# Designing a helical minibinder against TsaE

The binder covers a surface of TsaE, a tRNA threonylcarbamoyladenosine biosynthesis protein, where largely hydrophobic strands lie between a loop and a stretch rich in leucine and aspartate. The binder has 63 residues and two helices. All structures and binding effects described here come from computation, and none has been measured.

Target sequence: MVDKVILETPEDTMAFGRALGATLRAGDLVLLAGPLGAGKTTLTRGIADGMRVGGRVSSPTFVLARVHAAGPSGVPLIHVDAYRLGGDLTQLDDLDLDTDLESSAVVVEWGEDSADRLNEDHLVVRLSRHDDDTRTATLEPHGTWTARPLPVSPSRML

Starting binder: QEKEIILLELRVQIKIARYLSKQLRKAKENGESEEKIKKLWELLMESRKQIVIIFEEFIKLSQ

The predicted pose of the binder on its target:
């Protein structure tokens, strides 16, 4: 069953991210799909917060990927901005992140195009932005994610 | 540990740079637009700058 969540404010997006982040483990891959401005970066910050990942090692300008140190869970977070890399599905497969998933959770910010070519164990969170500036998150589980409980937004709909 | 996280970040950034280098090569070979080639080159240069920054932090922690 695919859940759809209404995110009325940026704080709703952050809270949803925190709830999702609290459940992440090593090996988890989350793909954030949606257009520029849909809230993907806000959601990623919420995820990092919910994982309680620690301080970063550097503060680079123009970051395409970032690693956040593990918090109490022992699981670091790898964050990739694939939208800036061009967003092509074959391009993501070429990044060779599978070995990094053995010890980390990975969050990838993606474009509007589908991630259908990724037939592996992952969750897609699809954000859409509406005219009234609210967002909708659609959760699309793949593989073992189909059996995992998914977090409920503070503004639960449907 | 902090050194382990820096090494993980370095590995990830190197993978990004390798990917961009491959895409730039393919774009040139395929005769893609000059705009796309320039964009890929700029991303590659930015990725290489990031690698230097991370490597310098690793060296500082090793001293």
């Amino acid at each position: 069953m695919v859940d759809k969540v209404i995110l009325e404010t940026p704080e709703d997006t952050m809270a949803f991210g925190r709830a999702l982040g609290a459940t992440l483990r090593a090996g988890d891959l989350v793909l954030l799909a949606g257009p520029l401005g849909a809230g993907k970066t806000t959601l990623t910050r919420g995820i990092a917060d919910g994982m309680r990942v620690g301080g970063r090692v550097s503060s680079p300008t123009f970051v395409l990927a970032r690693v956040h140190a593990a918090g109490p869970s022992g699981v670091p977070l790898i964050h990739v901005d694939a939208y800036r890399l061009g967003g092509d599905l074959t391009q993501l497969d070429d990044l060779d992140l599978d070995t990094d998933l053995e010890s980390s959770a990975v969050v990838v910010e993606w474009g509007e195009d589908s991630a259908d070519r990724l037939n592996e164990d992952h969750l897609v969170v699809r954000l859409s932005r509406h005219d009234d500036d609210t967002r909708t998150a659609t959760l699309e589980p793949h593989g073992t994610w189909t059996a995992r409980p998914l977090p409920v937004s503070p503004s639960r709909m449907l | 540990q902090e050194k382990e996280i820096i090494l993980l970040e370095l590995r990830v950034q190197i993978k990004i740079a390798r990917y961009l280098s491959k895409q730039l090569r393919k774009a040139k070979e395929n005769g893609e637009s000059e705009e796309k080639i320039k964009k890929l080159w700029e991303l590659l240069m930015e990725s290489r700058k990031q690698i230097v920054i991370i490597f310098e932090e690793f060296i500082k922690l090793s001293q």

Each step makes one or more substitutions in the binder and is compared with the reference, the best design up to that point. Substitutions are carried forward only when a step produces a new reference.

## The Val57 loop and Val67 strand of the target

Step 1 makes Glu57Ala in helix 2, where the glutamate only grazes target Val57. Predicted affinity is essentially unchanged. Alanine finds no lasting contact, and the glutamate appears to contribute little in this design.

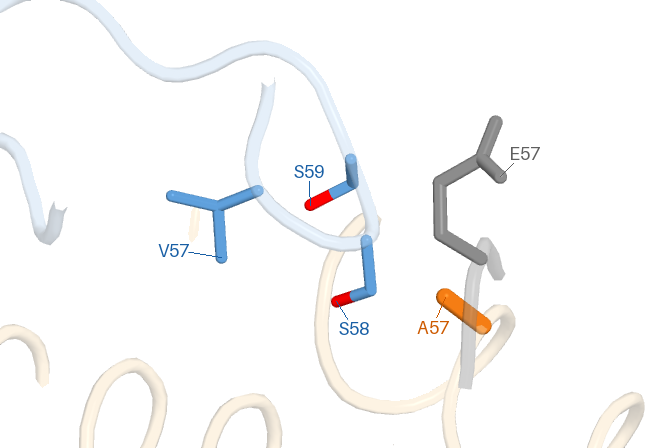
Glu57Ala near target Val57, Ser58 and Ser59, with the old side chain in gray, the new one in orange and target residues in blue. Here and below, any dashes link polar atoms that lie close in one sampled model; the discussion ignores those that don't recur across predictions.

Step 2 is Leu8Val/Glu9Asn/Glu57Arg. In helix 1, Leu8 rests against target Val67, Pro76 and Ile78, and Glu9 against Val67, while binder Glu57 skims target Val57. The combination is predicted to weaken binding. Asn9 still meets target Val67, but Val8 hardly reaches it and Arg57 has no stable partner. Binder Leu20 and Leu43 also lose their packing. Shortening the leucine may leave the hydrophobic patch poorly covered, though that effect is not isolated.

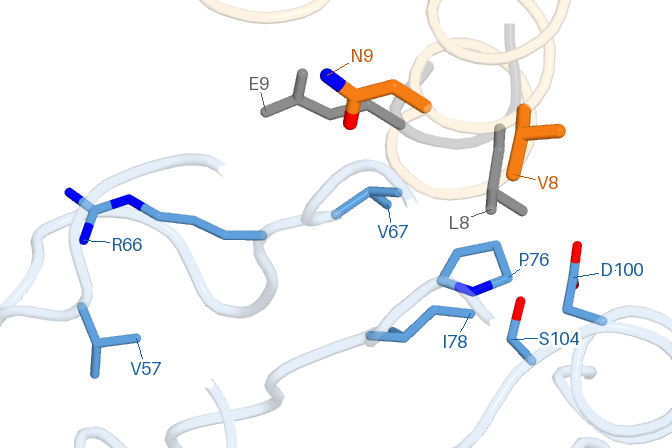
Leu8Val and Glu9Asn with target Val67, Pro76 and Ile78.

Step 3, Ile6Thr/Leu20Phe/Glu57Asp, alters that same glutamate and two helix 1 residues: Ile6, which lies on target Val57, and Leu20, on target Leu85. Predicted affinity falls. The binder cannot be placed reliably, so contacts offer no explanation.

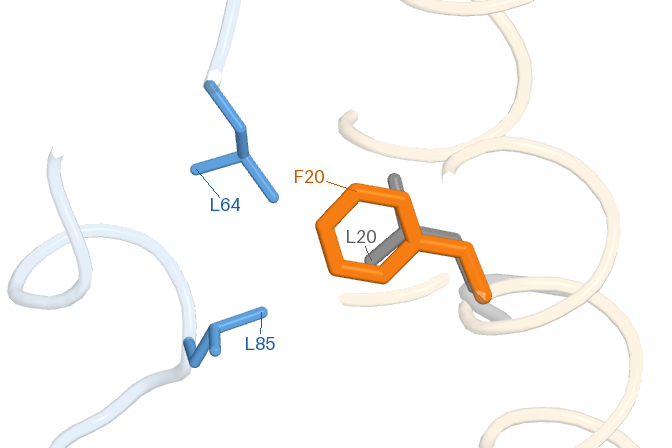
Leu20Phe beside target Leu64 and Leu85.

## The central leucines and the acidic edge

Step 4 tries Ile16Tyr/Lys39Tyr/Glu46Met. Ile16, in the middle of helix 1, sits against target Leu64, Ala65 and Leu85. In helix 2, Lys39 brushes target Arg84 and Glu46 leans on target Phe62. These changes are expected to hurt badly, and no dependable binding arrangement emerges. A rigid ring at position 16 may crowd the target's leucines, but the other substitutions could share the blame.

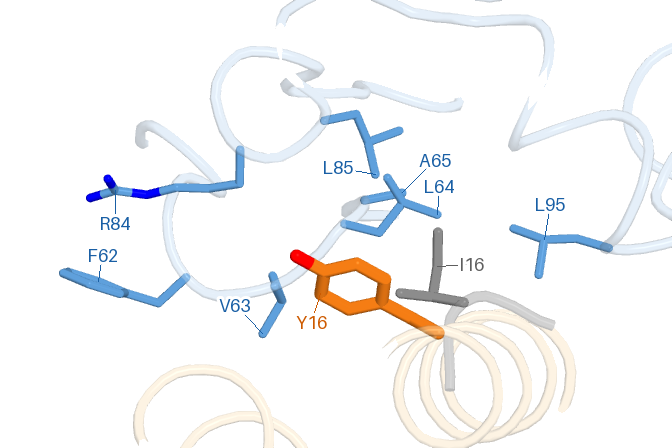
Ile16Tyr among target Leu64, Ala65, Leu85 and Leu95.

Step 5, Ile16Trp/Glu46Tyr/Ile53Tyr, again replaces the binder residues facing target Leu64 and Phe62, along with Ile53 in helix 2, which has no regular partner. Predicted affinity falls sharply, and the structure of the complex is uncertain. Crowding at position 16 would fit this result too, although three aromatic rings arrive together.

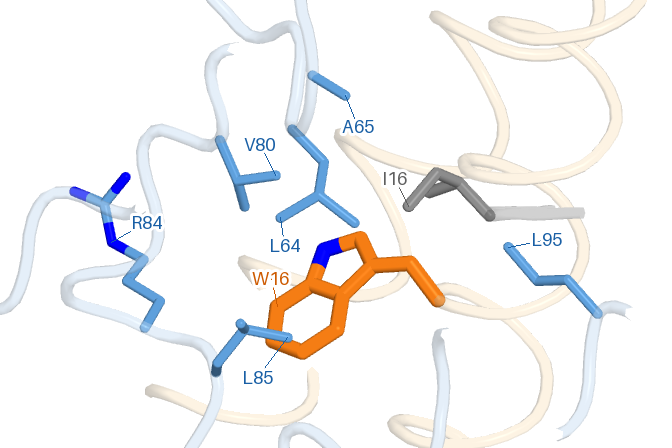
Ile16Trp with target Leu64, Val80, Leu85 and Leu95.

Step 6 is Ile6Arg/Lys15Tyr/Glu57Ile. Binder Ile6 and Glu57 lie by target Val57. Lys15, in helix 1, lies along target Asp96, hydrogen-bonds to its backbone and to Thr99, and forms a salt bridge with Asp100. The set is predicted to weaken binding greatly and gives no trustworthy placement. Tyrosine cannot supply the lysine's positive charge, a plausible part of the cost at this acidic edge.

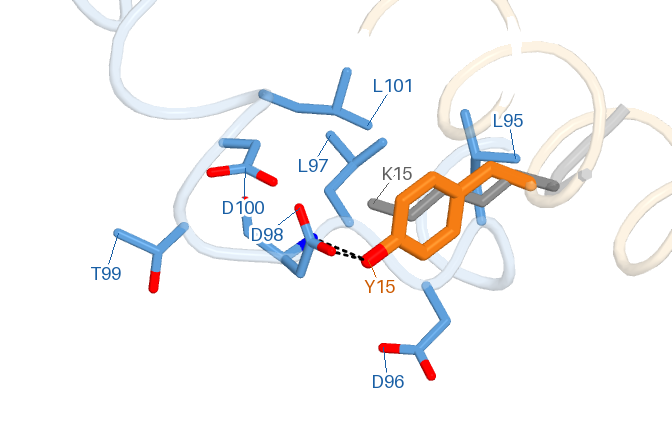
Lys15Tyr beside target Asp96, Thr99 and Asp100.

## Helix 2 and the neighbouring target strand

Step 7 makes Lys39Ser, removing a light contact with target Arg84. Predicted affinity holds about level. Serine makes no persistent contact, while binder Tyr19 gains packing on target Leu85 and binder Gln23 a hydrogen bond to target Gln91. The lysine seems dispensable here, but it stays in the reference.

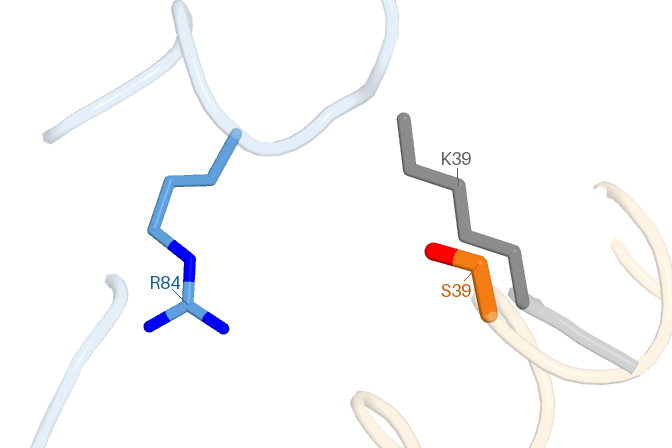
Lys39Ser near target Arg84.

Step 8 combines Glu9Asp/Ser47Thr/Gln50Leu. Glu9 touches target Val67. In helix 2, Ser47 has no settled contact and Gln50 skims target Ser58, Thr61 and Val63. The combination is predicted to strengthen binding and becomes the reference. Asp9 keeps the Val67 contact, and Thr47 and Leu50 engage little or not at all. Binder Ile5 and Val12 now reach target Val67 and binder Tyr19 reaches target Leu64, while binder Leu20 and Leu43 lose their packing. Helix 1 may sit better on the strand, but no single substitution can be credited.

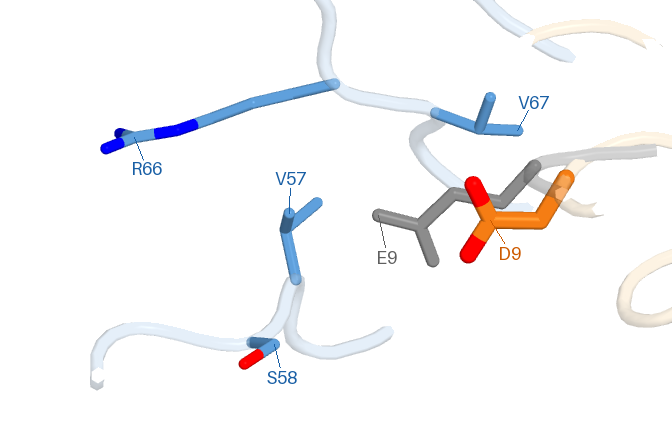
Glu9Asp with target Val57, Ser58, Arg66 and Val67.

Step 9 is Lys39Met, at a lysine with no lasting target contact in the new reference. Predicted affinity drops steeply. Methionine lies against target Arg84 and Leu85, and other contacts appear, including a salt bridge from binder Glu42 to Arg84. However, binder Ile5, Val12 and Lys15 lose their respective contacts with target Val67, Ile78 and Thr99. The new packing may come at the expense of helix 1, though the contacts do not explain so large a loss.

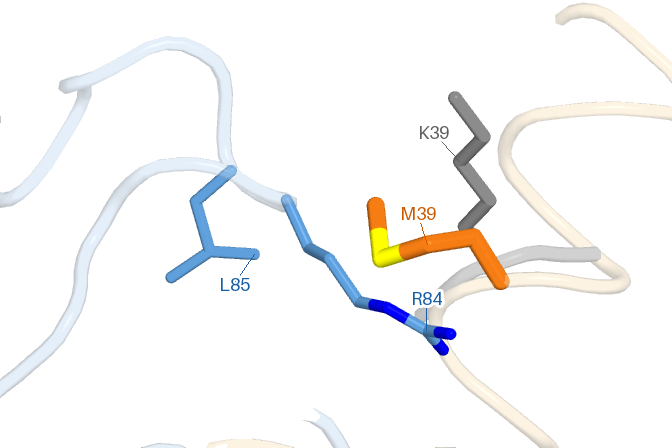
Lys39Met beside target Arg84 and Leu85.

Step 10 makes Glu46Asn, where the glutamate now only brushes target Thr61 and Phe62. It is expected neither to help nor to hurt appreciably, and the reference stands. Asparagine rests on Phe62 and hydrogen-bonds to its backbone, which perhaps only repays the cost of taking these polar groups out of water.

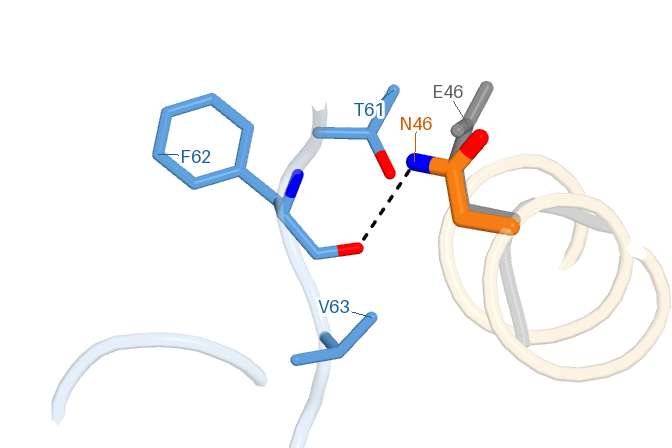
Glu46Asn with target Thr61, Phe62 and Val63.

## The binding face of helix 1

Step 11 is Leu8Val/Lys15Asp/Tyr19Leu. Leu8 contacts target Val67, Pro76 and Asp100, and Lys15 engages target Asp96, Thr99 and Asp100. Tyr19 spreads over target Leu64, Leu89, Asp94 and Leu95 and hydrogen-bonds to the Thr90 backbone. Binding is predicted to weaken severely, with no reliable structure for the complex. Smaller side chains and a reversed charge beside the target's aspartates could both contribute.

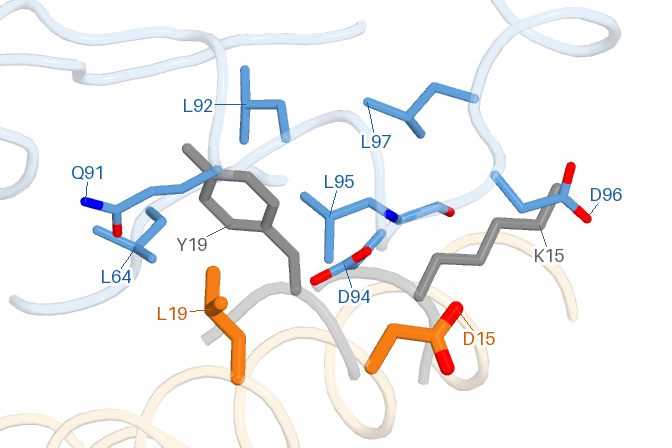
Tyr19Leu and Lys15Asp with target Leu64, Asp94, Leu95 and Asp96.

Step 12 is Ile16Met/Gln23Glu/Glu46Asn. Ile16 rests on target Leu64 and Ala65, while Gln23 grazes target Leu89 and Glu46 grazes target Thr61 and Phe62. Predicted affinity rises, and all three substitutions enter the reference. Met16 keeps the isoleucine's contacts and extends to target Leu95 and Leu97, and Asn46 again bonds to the target's Phe62 backbone. Glu23 sits near the like charge of target Asp94, and binder Lys26 loses a hydrogen bond to target Gln91. Glu46Asn alone is neutral, so the flexible methionine's reach among the leucines is a plausible explanation, though it is not tested separately.

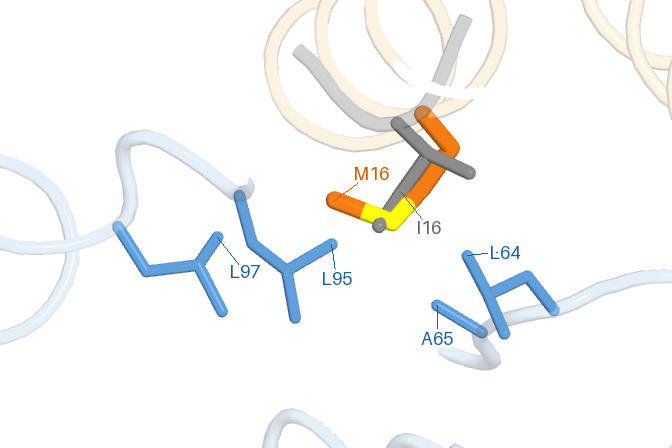
Ile16Met among target Leu64, Ala65, Leu95 and Leu97.

Step 13 makes Ile5Asp near the start of helix 1, where isoleucine lies on target Ala69 and Pro76. The substitution is expected to help and is carried forward. Aspartate stays against Ala69 and accepts a hydrogen bond from the backbone of target Ala70. Binder Asp9 gains a salt bridge with target Arg56, binder Val12 reaches target Leu97, and binder Asn46 moves its packing from target Phe62 to Pro60. A polar link to the loop backbone may position the helix better than hydrophobic contact alone.

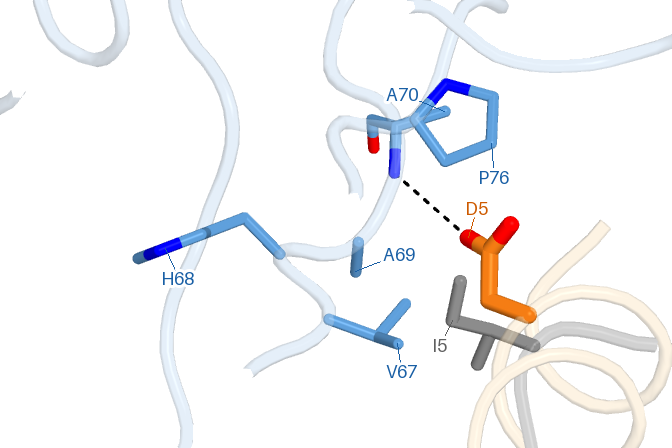
Ile5Asp with target Ala69, Ala70 and Pro76.

Step 14, Tyr19Phe, removes the hydroxyl from a ring that touches target Leu64, Leu85, Leu89, Asp94 and Leu95. Predicted affinity scarcely moves, so tyrosine is retained. Phenylalanine covers much the same surface, exchanging target Leu89 for Gln91, which also gains a hydrogen bond from binder Glu23. The ring appears to matter more than its hydroxyl.

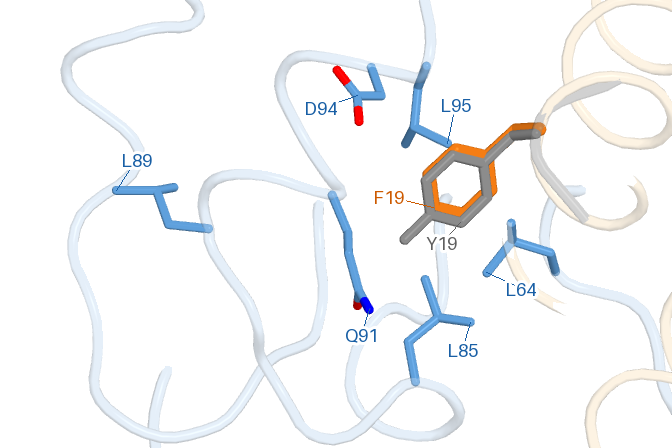
Tyr19Phe with target Leu64, Leu85, Leu89, Gln91, Asp94 and Leu95.

## The target's Arg56 loop and the polar contacts

Step 15 changes helix 2 with Glu42Gln/Leu50Ala/Glu57Gln. Glu42 lies on target Phe62, Leu50 lies on target Pro60, and Glu57 now forms a salt bridge with target Arg56. The set is predicted to weaken binding substantially. The binder shifts: Gln42 loses steady contact, Ala50 still meets Pro60, and Gln57 only skims target Ser58 and Ser59. Some packing appears around target Phe62 to Leu64, but binder Asp9 also loses its salt bridge to Arg56, and binder Leu8 and Val12 lose contacts. Releasing that arginine may contribute, in which case Glu57 matters more here than in step 1.

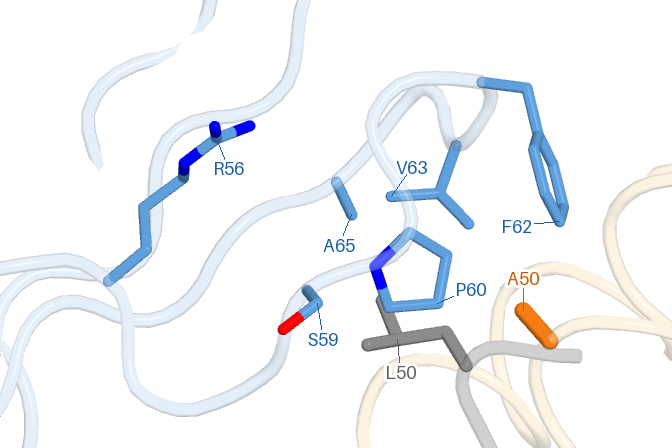
Leu50Ala near target Arg56, Pro60 and Phe62.

Step 16 makes Lys15Asp alone, replacing the residue that bonds to the backbone of target Asp96 and pairs with Asp100. Predicted affinity plunges, and the binder has no reliable placement. Aspartate is shorter, cannot donate the hydrogen bond and probably repels the acidic edge. This substitution could account for much of the loss in step 11.

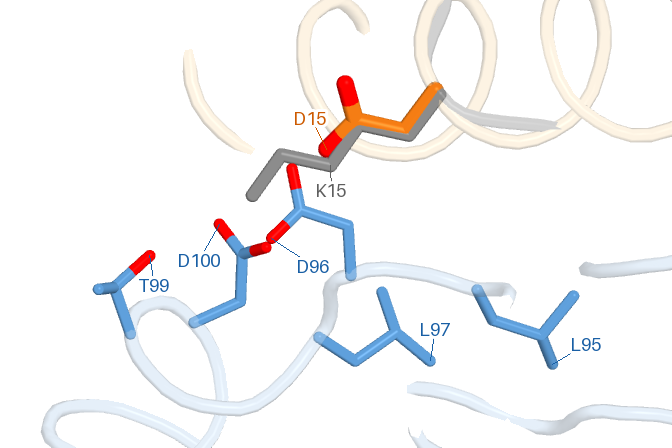
Lys15Asp, laid onto the earlier design's pose, with target Asp96, Thr99 and Asp100.

Step 17 is Asp9Ile/Tyr19Arg/Ile53Pro. Asp9 pairs with target Arg56 and touches Val67, Tyr19 covers the target's central leucines, and Ile53 brushes the target loop from Arg56 to Pro60. The changes are expected to hurt greatly, and the bound arrangement is unresolved. A lost salt bridge, a charge among leucines and a proline within helix 2 are all possible causes.

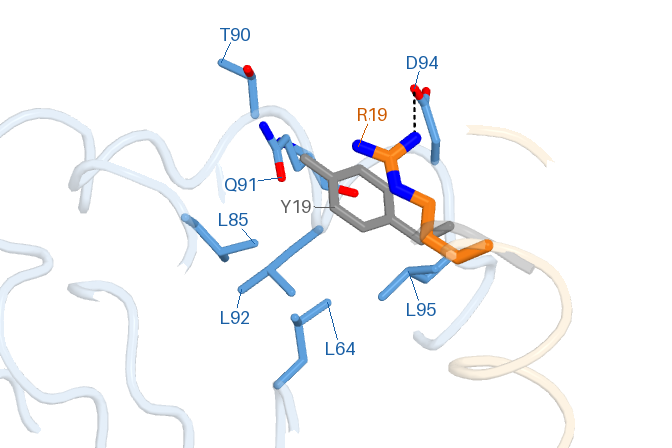
Tyr19Arg with target Leu64, Leu85, Asp94 and Leu95.

Step 18 tries Arg11Lys/Gln13Trp/Ile54Tyr. In helix 1, Arg11 forms a salt bridge with target Asp100 and Gln13 hydrogen-bonds to the backbone of target Ala65. In helix 2, Ile54 leans on target Arg56. Predicted affinity falls a long way, leaving no dependable contacts to inspect. Lysine preserves the charge, whereas tryptophan may fit poorly where glutamine meets the strand, but the effects cannot be separated.

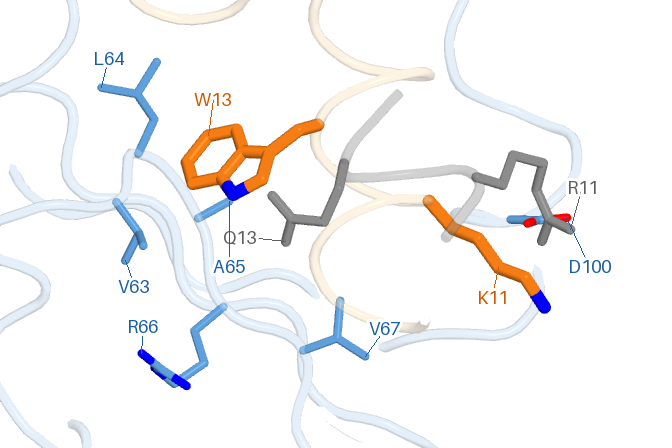
Gln13Trp and Arg11Lys with target Val63, Ala65, Val67 and Asp100.

Step 19, Asp5His/Gln13Asp/Asn46Ile, replaces the side chains that hydrogen-bond to the target backbone at Ala70, Ala65 and Phe62, respectively. Binding is predicted to be far weaker. The binder moves, with His5 against target Val67 and Ala69, Asp13 just reaching target Ala65, and Ile46 on target Phe62. None keeps its backbone bond, and binder Val12 and Met16 lose contact with target Leu97. Together, those bonds probably help align the hydrophobic face.

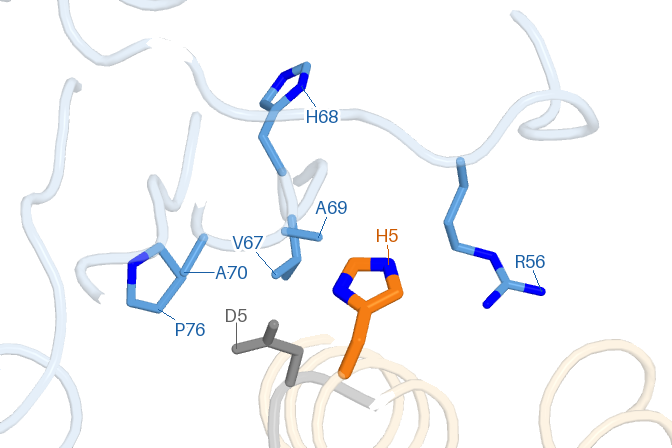
Asp5His with target Val67, Ala69, Ala70 and Pro76.

## The whole interface

The best design is the reference from step 13, which carries Ile5Asp/Glu9Asp/Ile16Met/Gln23Glu/Glu46Asn/Ser47Thr/Gln50Leu. It is predicted to bind far more strongly than the starting binder, and its interface is modelled with confidence.

Final binder: QEKEDILLDLRVQIKMARYLSKELRKAKENGESEEKIKKLWELLMNTRKLIVIIFEEFIKLSQ

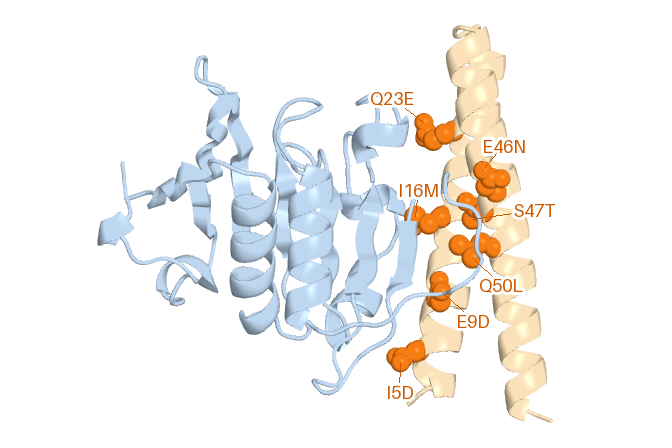
The final complex, with the target in pale blue, the binder in pale orange and side chains that differ from the start as orange spheres.

The predictions favor a hydrophobic stripe along helix 1. Binder Leu8 and Val12 cover the patch around target Val67, a flexible Met16 reaches target Leu64, Leu95 and Leu97, and either tyrosine or phenylalanine serves at position 19.

Around that stripe, they favor matched charges and backbone hydrogen bonds. Binder Lys15 has the clearest support and joins Arg11 in pairing with target Asp100, while binder Asp9 and Glu57 pair with target Arg56. Binder Asp5, Gln13 and Asn46 bond to the target backbone, although only Asp5 is shown to raise predicted affinity by itself. Helix 2 adds packing on target Pro60 and Phe62.

The predictions argue directly against aspartate at binder position 15 and methionine at 39. With less certainty, because the substitutions come in groups, they also disfavor large rings at 13 and 16, a shorter side chain at 8, loss of the ring at 19, proline within helix 2, and removal of the partners for target Arg56 or the target backbone.